User: What surface does this nanobody cover on its target, the ferredoxin component of an alkene monooxygenase system from Pseudomonadota?

Target sequence: MNLHAPNAEQDDIEYVDVCAVDDLWDGEMDVFDVGEHEVLLVKHEGRFHAYDGICPHQSVSLVEGHLTEDGVLICKAHEWQFSVEGGQGINPANVCLQSFPLKVEGGRVLIGTEPLPKEGEA

Starting nanobody: EVQLVESGGGLVQAGESLRLSCAASGSIADFRSVGWYRQPPGKQREGVAAIRRGDYIRYAESVKGRFAISKANAKNTVYLQMNSLRPEDTAVYYCKVTRRSKIYWGQGTQVTVSS

A model of the two together, with the target as the first chain:
């Protein structure tokens, strides 16, 4: 657990209700407009992940690629690869997807409108 | 706003076939995905079949080889052909489409497969 994560009691973060937990099956992904961002929501191994939906190399939506059974997100353009677990680049390994706050409440998936700080950017 | 109207459900015996239809109020050519989900009695809703942009088709493992999804863009309709039905296919079947960050669901049609 990241000891420097935002305080969970601070409710300044605006959340958008994007879907029900059952709106996606395992291994499915989709994009949602969350504030001013296009955010990729991925369901893998029963867990949700939220990332900037735009591939960091080019302005191609990650949703147009695919997710492997092993939890690898593959961008359609140039086939850049990212781990669904945290967004860490696999190829290339020197990039990481921008994460968004995510919570599940009452069977609904909520995504925060402001991206999380990348590790080391504070 | 998109409205979805499902039809084709009913009661059948194991081994029989059904064809579900989902008529959309608007062009389905613009949808990011179109598909079918089902909710078995007492269980969570699960994916059955979907067509994504680029005509990529995905099936749940339990229905591969028995079900076929298709669409007719000119009719704004999505179909699910269900062959070799089994009692475990009993569920409410829902049409789902995704458009511009919006998910639309139909009201569902009951499929009951008796042994």
């Amino acid at each position: 657990m990241n000891l420097h994560a935002p305080n969970a009691e601070q409710d300044d973060i605006e959340y958008v209700d994007v879907c029900a937990v059952d709106d996606l099956w395992d291994g499915e992904m989709d994009v949602f407009d969350v504030g001013e961002h296009e955010v990729l929501l991925v369901k893998h191994e029963g867990r949700f992940h939220a990332y900037d939906g735009i591939c960091p190399h080019q302005s191609v939506s990650l949703v147009e690629g695919h997710l492997t059974e092993d939890g690898v997100l593959i961008c359609k353009a140039h086939e850049w690869q990212f781990s669904v677990e945290g967004g860490q680049g696999i190829n290339p390994a020197n990039v990481c997807l921008q994460s968004f706050p995510l919570k599940v409440e009452g069977g609904r998936v909520l995504i925060g409108t402001e991206p999380l700080p990348k590790e080391g950017e504070a | 706003e998109v409205q979805l109207v499902e039809s084709g459900g009913g009661l059948v015996q194991a081994g029989e076939s059904l064809r579900l239809s989902c008529a959309a109020s608007g062009s389905i050519a613009d949808f990011r995905s179109v598909g079918w989900y089902r909710q078995p009695p007492g269980k969570q809703r699960e994916g059955v079949a979907a067509i994504r942009r680029g005509d990529y088709i995905r099936y749940a493992e339990s229905v591969k080889g028995r079900f076929a999804i298709s669409k007719a863009n000119a009719k704004n309709t999505v179909y699910l052909q269900m062959n070799s039905l089994r009692p475990e296919d009993t569920a409410v079947y829902y049409c789902k489409v995704t458009r511009r960050s919006k998910i639309y669901w139909g009201q569902g049609t009951q499929v009951t497969v008796s042994s």

Model: It covers an acidic loop and strand, roughly target D23 to D33, plus a neighbouring patch at V63 to G65. Numbering is sequential along each chain, with no antibody scheme. The binder's R32, R45, R53 and K96 form salt bridges with target D30, D23, E64 and E28, respectively. Exposed W25 and F32 on the target offer nonpolar surface. All structures and outcomes here are computed, so however reasonable they look, none is a measurement.

User: The first step changes the binder with R32Y and K96N. What happens?

Model: Predicted binding is weaker. R32 in CDR1 pairs with target D30 and rests against V31 and V63, while K96 in CDR3 pairs with target E28 and hydrogen-bonds to the D23 backbone. The variant has no reliable placement. Removing two positive charges from an acidic interface is a plausible cause, though their shares cannot be separated.

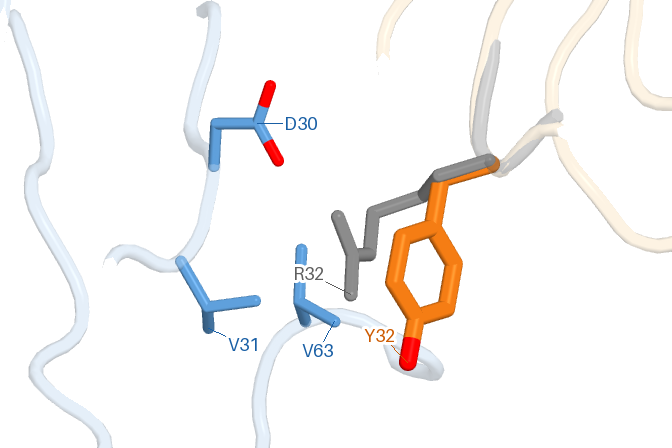
R32Y laid onto the earlier pose near D30, V31 and V63, with the old side chain gray, the new one orange and target residues blue. Only one of the repeated predictions is pictured each time, with dashes for its possible hydrogen bonds; only those that persist from model to model count as bonds in the text.

User: What about R58K with K96Y?

Model: This variant is predicted to bind more weakly, and its position on the target is uncertain. R58 in CDR2 lies against target W25 and G27 and hydrogen-bonds to the D26 and G27 backbone. Lysine keeps the charge but offers fewer hydrogen-bond donors, and tyrosine at 96 cannot form a salt bridge with target E28. Either could matter.

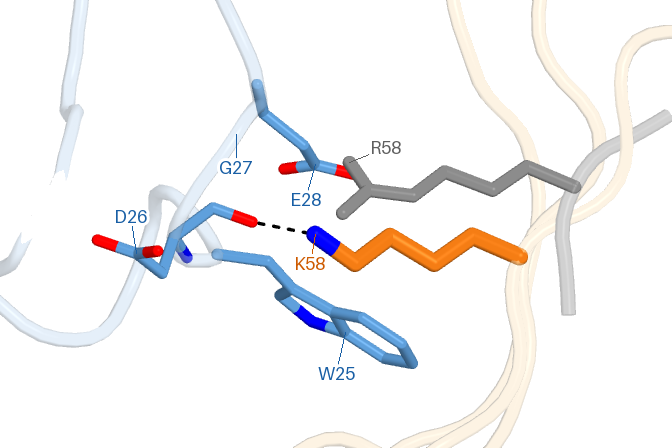
R58K near target W25, D26, G27 and E28.

User: And T98D alone?

Model: It is less likely to bind, by the model. T98 in CDR3 touches and hydrogen-bonds to target D30. Aspartate would put one negative charge beside another, and that repulsion may be why no dependable pose emerges.

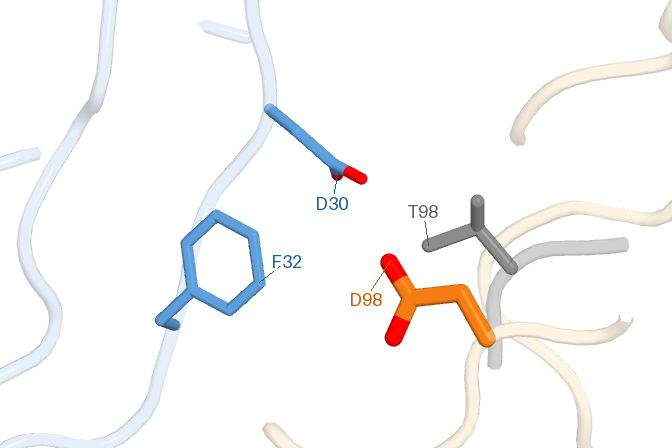
T98D with target D30 and F32.

User: How does K96Y fare alongside R100K?

Model: The pair is inferior by the score, with no clear docking arrangement. R100 in CDR3 only grazes target D33, and lysine preserves its charge. Suspicion falls on losing the bridge from K96 to target E28, but K96 is never changed alone.

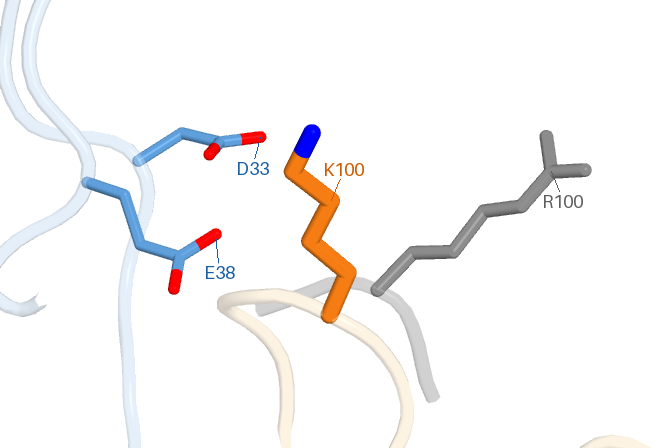
R100K laid onto the earlier pose near target D33 and E38.

User: What does R58W do?

Model: Predicted binding is about the same, so the starting nanobody remains the best design so far. Tryptophan still lies against target W25 but gives up arginine's contacts with D26 and G27. The binder's R52 also trades a backbone hydrogen bond to target V63 for one to M29. Aromatic packing may offset the missing polar contacts.

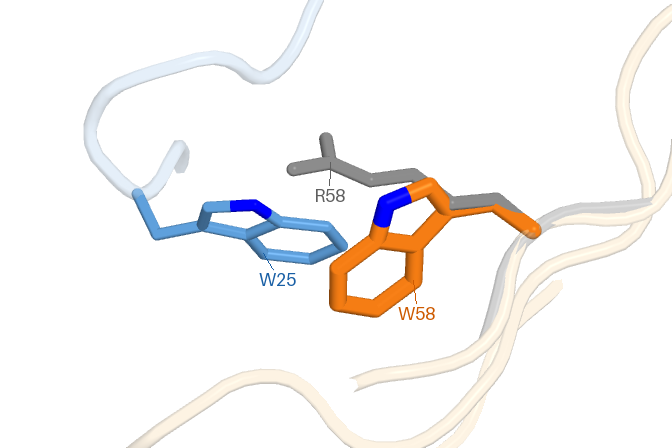
R58W beside target W25, with the old binder laid onto the new pose.

User: Next comes T98H with S101Y.

Model: Together they give weaker predicted binding and no trustworthy pose. T98 hydrogen-bonds to target D30, while S101, also in CDR3, sits against target F32 and hydrogen-bonds to D33. Both changes put rings where small hydroxyl side chains fit, so crowding at either site is possible.

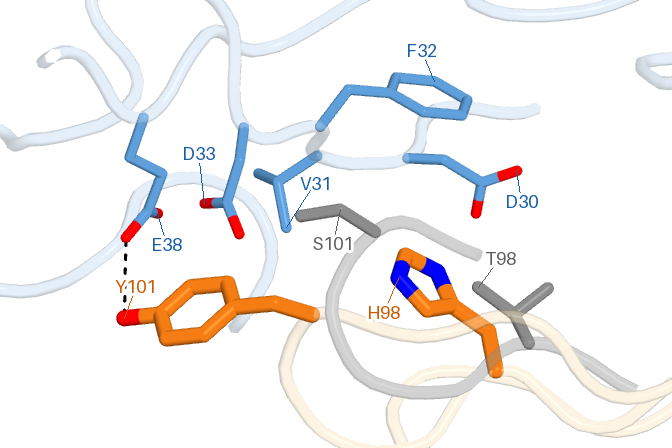
S101Y and T98H near target D30, F32 and D33.

User: What is the effect of G54D?

Model: The variant is predicted to bind more tightly and becomes the best design so far. Neither glycine nor aspartate at this CDR2 position holds a lasting contact with the target, so the contacts do not explain the gain. Aspartate might steady the loop carrying R52 and R53, but that is conjecture.

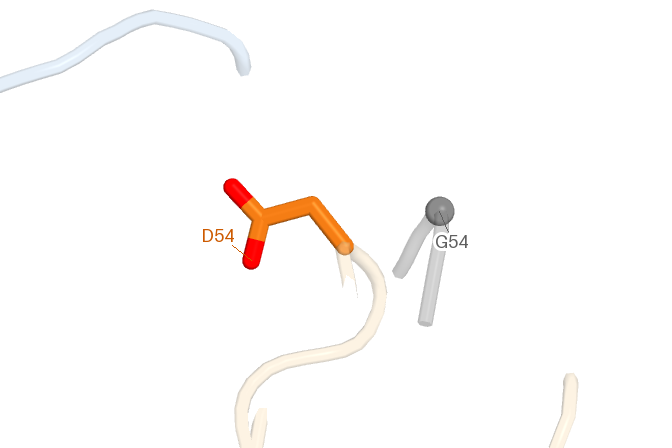
G54D, with no target residue close enough to be drawn.

User: On that design, what about R32H and S33D?

Model: Predicted binding is far weaker, and the model cannot place the binder with confidence. Histidine would probably lose R32's bridge to target D30. S33, also in CDR1, has no consistent contact, but aspartate there brings negative charge near target E28 and D30. Both changes plausibly worsen the charge match.

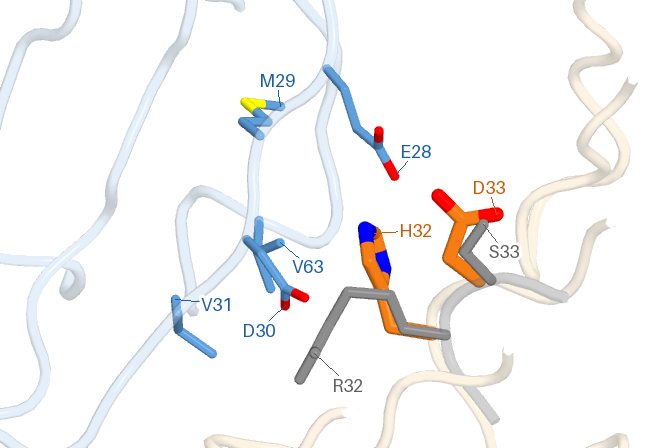
R32H and S33D near target E28, M29, D30 and V63.

User: And R32P?

Model: It is inferior by the score, without a settled pose. Proline cannot reproduce arginine's bridge to target D30 or its reach to V63, and it may also bend CDR1 out of shape.

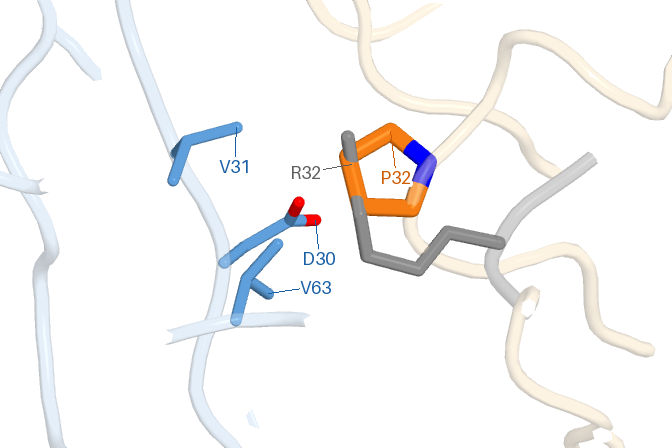
R32P with target D30, V31 and V63.

User: What happens with R100G?

Model: This design is more likely to bind, by the model, and is carried forward with D54. R100 has no stable contact at this stage, and glycine merely brushes target V31. That explains little. Glycine may let CDR3 turn more comfortably, and the result suggests that positive charge is not useful everywhere.

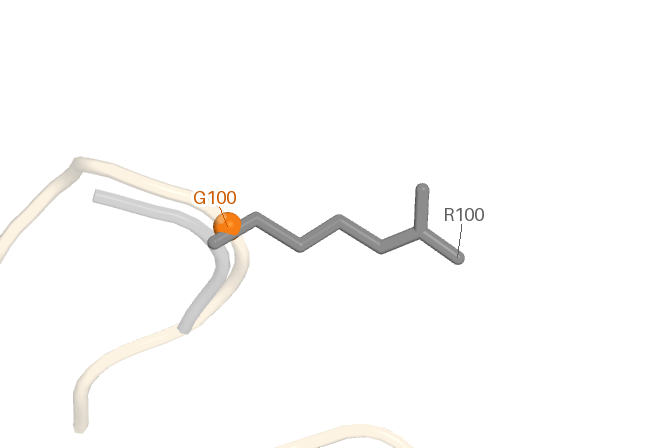
R100G, with no target residue near enough to be drawn.

User: How about A50I?

Model: It is predicted to bind more weakly. A50 in CDR2 hardly reaches target W25, whereas isoleucine presses against both W25 and E28. However, framework Y37 loses its packing on target D23, R45 loses its bridge to D23, and S101 loses its packing on target D33. The extra bulk may wedge the surfaces apart.

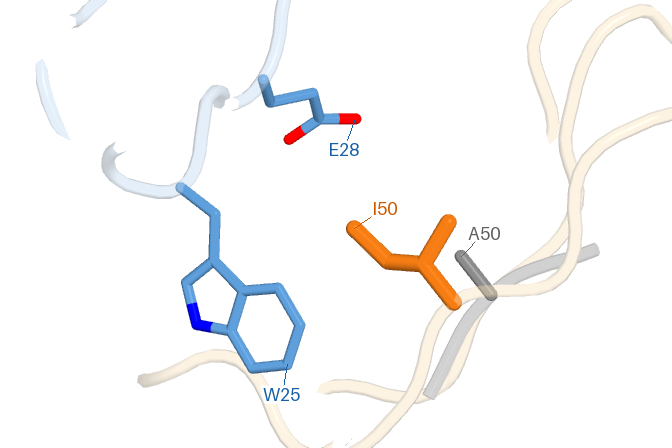
A50I beside target W25 and E28.

User: What does R32Y do by itself?

Model: Predicted binding is weaker. Tyrosine rests on target V31 in place of arginine's contacts with D30 and V63. The binder's S33 and T98 gain hydrogen bonds to target D30, and D54 meets target E64. Meanwhile R52 loses its bond to the target E64 backbone, and S101 loses contacts with target F32 and D33. Neutral hydrogen bonds apparently do not make up for the salt bridge and these other losses.

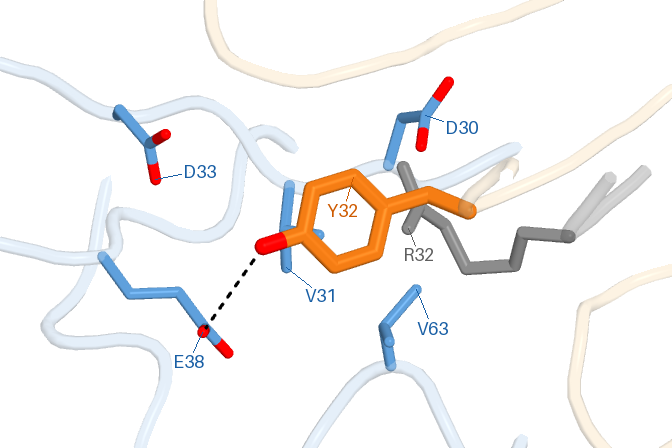
R32Y near target D30, V31, D33 and V63.

User: The next step combines Y59K and I103V.

Model: The combination is far inferior by the score. Position 59 in CDR2 only skims target W25 with either side chain. I103 in CDR3 packs against target D23 and F32, while valine just grazes D30 and V31 in a shifted pose. R32 gains a bond to the target M29 backbone and K96 a bridge to target D30, but R52 loses its bonds to the target E64 and G65 backbone, and T98 its packing on D30. The new pose seems a poorer fit.

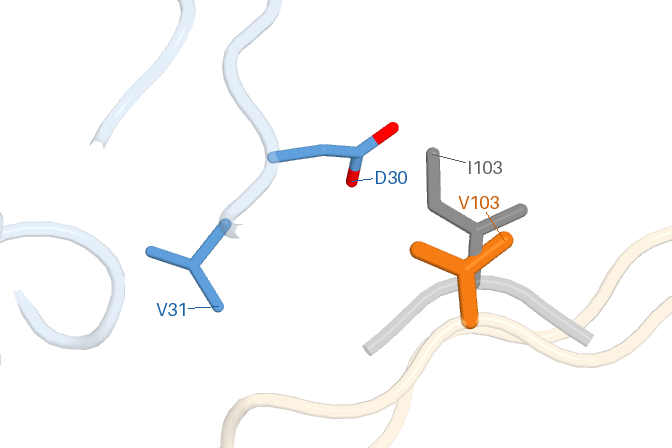
I103V near target D30 and V31, with the old binder laid onto the new pose.

User: And I103V alone?

Model: It is less likely to bind, by the model. Valine again leaves target D23 and F32, retaining only a faint contact with D30. The binder shifts, bringing its Q44 to target G106 and R108 and its G47 to target D22, while Y37 and R52 lose hydrogen bonds. Isoleucine's extra carbon may help hold the pose. The drop is smaller than in the previous step, suggesting that Y59K adds harm there.

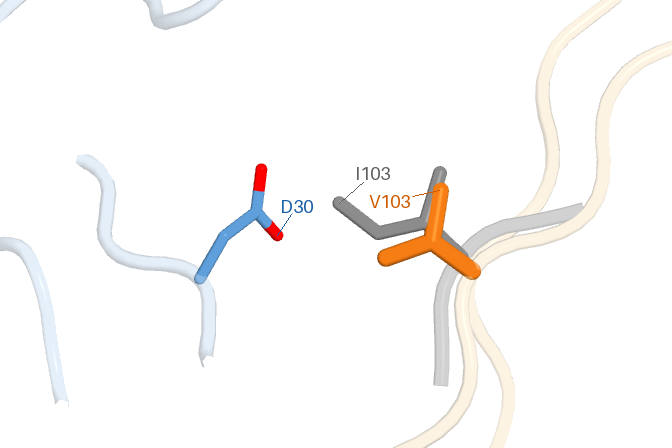
I103V near target D30, with the old binder laid onto the new pose.

User: What does D54G do in the best design so far?

Model: Predicted binding is much weaker. Neither residue steadily touches the target, yet with glycine R52 loses its bond to the target E64 backbone, and S101 no longer packs against target F32 and D33. This agrees with the earlier G54D step and suggests that D54 supports the interface indirectly.

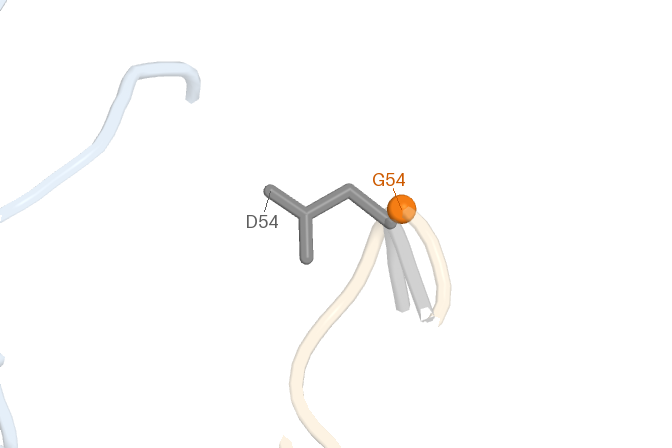
D54G, with the old binder laid onto the new pose and no target residue close enough to be drawn.

User: How does Y59M compare?

Model: It is predicted to bind more weakly. Both side chains make only glancing contact with target W25, so the contacts give no reason. Tyrosine may help support the nanobody's own structure.

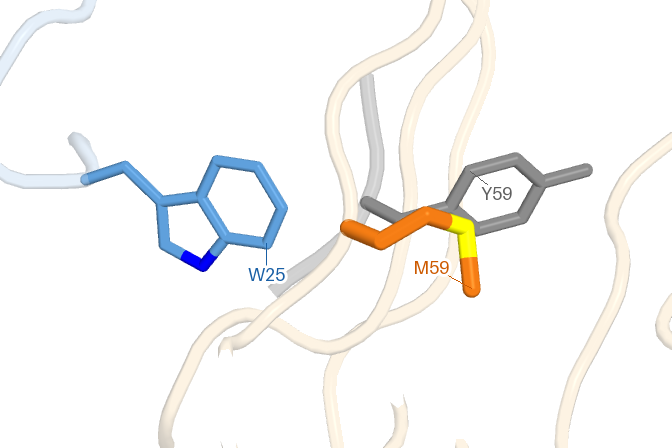
Y59M beside target W25.

User: What about R32Y together with I103V?

Model: This variant is much less likely to bind, by the model, and has no convincing pose. Each change lowers predicted binding alone. Giving up both R32's bridge to target D30 and I103's packing on target D23 and F32 probably leaves too little to hold the orientation.

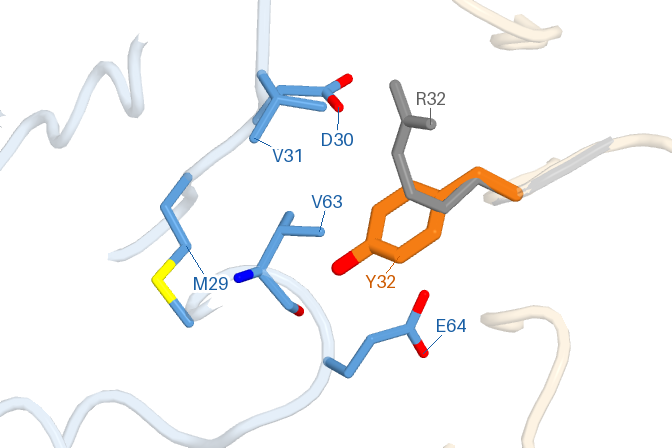
R32Y laid onto the earlier pose near target D30, V31 and V63.

User: And S33K with T98S?

Model: Predicted binding is stronger, making this the best design so far. Where S33 has no regular partner, lysine lies along target E28, forms a salt bridge with it and hydrogen-bonds to the M29 backbone. S98 hydrogen-bonds to target D30, which T98 only packs against at this stage. R45's backbone gains a bond to target D22, while S101 loses one to the target D33 backbone. Both changes suit an acidic strand, and neither can take sole credit.

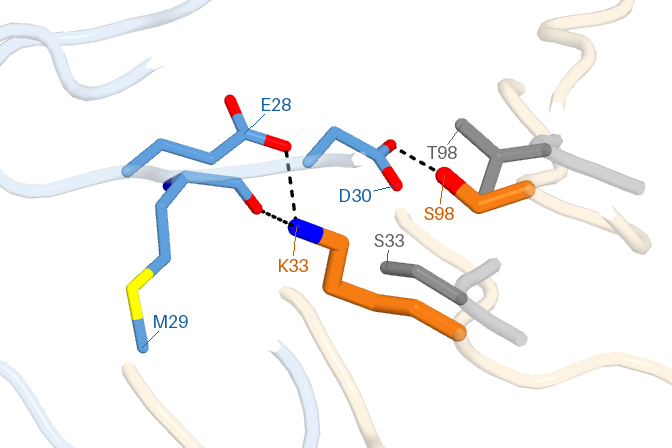
S33K and T98S with target E28, M29 and D30.

User: What follows from K33H?

Model: The variant is inferior by the score. Histidine scarcely touches target E28 and M29, losing lysine's salt bridge and hydrogen bond, and Y37 stops packing against target D23. Being shorter and mostly uncharged, histidine probably lacks the reach and charge this spot favors.

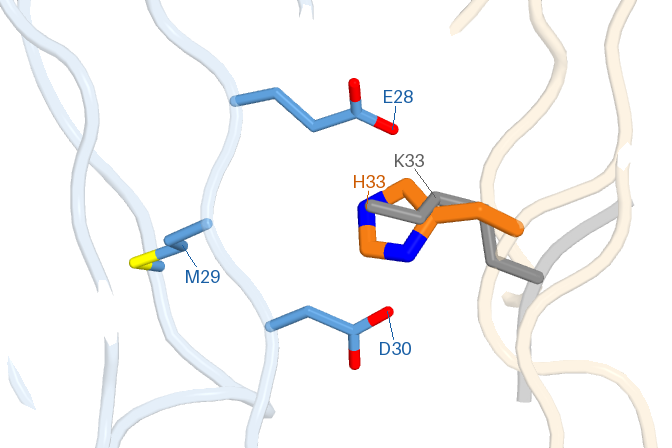
K33H near target E28, M29 and D30.

User: Which design is best overall, and what does this target want from a binder?

Model: The best carries S33K, G54D, T98S and R100G. It is predicted to bind far more tightly than the starting nanobody, with moderate confidence in the modelled interface.

Final nanobody: EVQLVESGGGLVQAGESLRLSCAASGSIADFRKVGWYRQPPGKQREGVAAIRRDDYIRYAESVKGRFAISKANAKNTVYLQMNSLRPEDTAVYYCKVSRGSKIYWGQGTQVTVSS

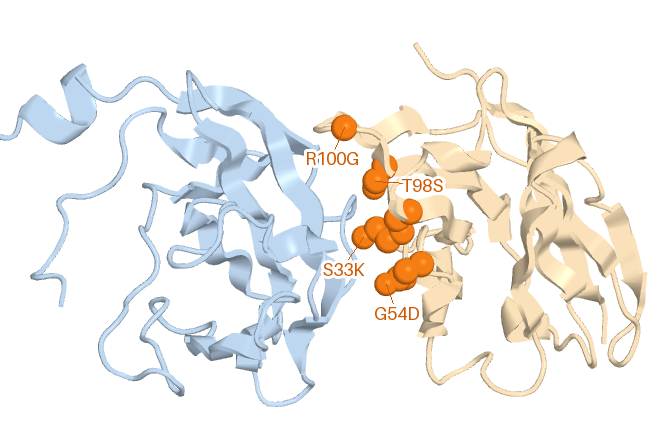
The whole final complex, with the target pale blue, the binder pale orange and side chains that differ from the start as orange spheres.

The predictions favor long, positive side chains aimed at particular target carboxylates: R32 at D30, and K33 and K96 at E28. The evidence for K96 comes only from combined changes. The binder's Y37, R45 and W105 meet target D23, and R52 and R53 hold the patch around target E64, though no step changes these residues.

Small hydroxyl side chains at binder positions 98 and 101 suit target D30 and D33. Isoleucine at 103 is favored over valine beside target F32, and either arginine or tryptophan at 58 can cover target W25. The predictions also prefer the binder's D54, Y59 and G100, despite little direct contact.

They argue against removing the salt bridges, placing acidic side chains opposite target E28 and D30, and adding bulk at binder position 50 or at 98 and 101 together.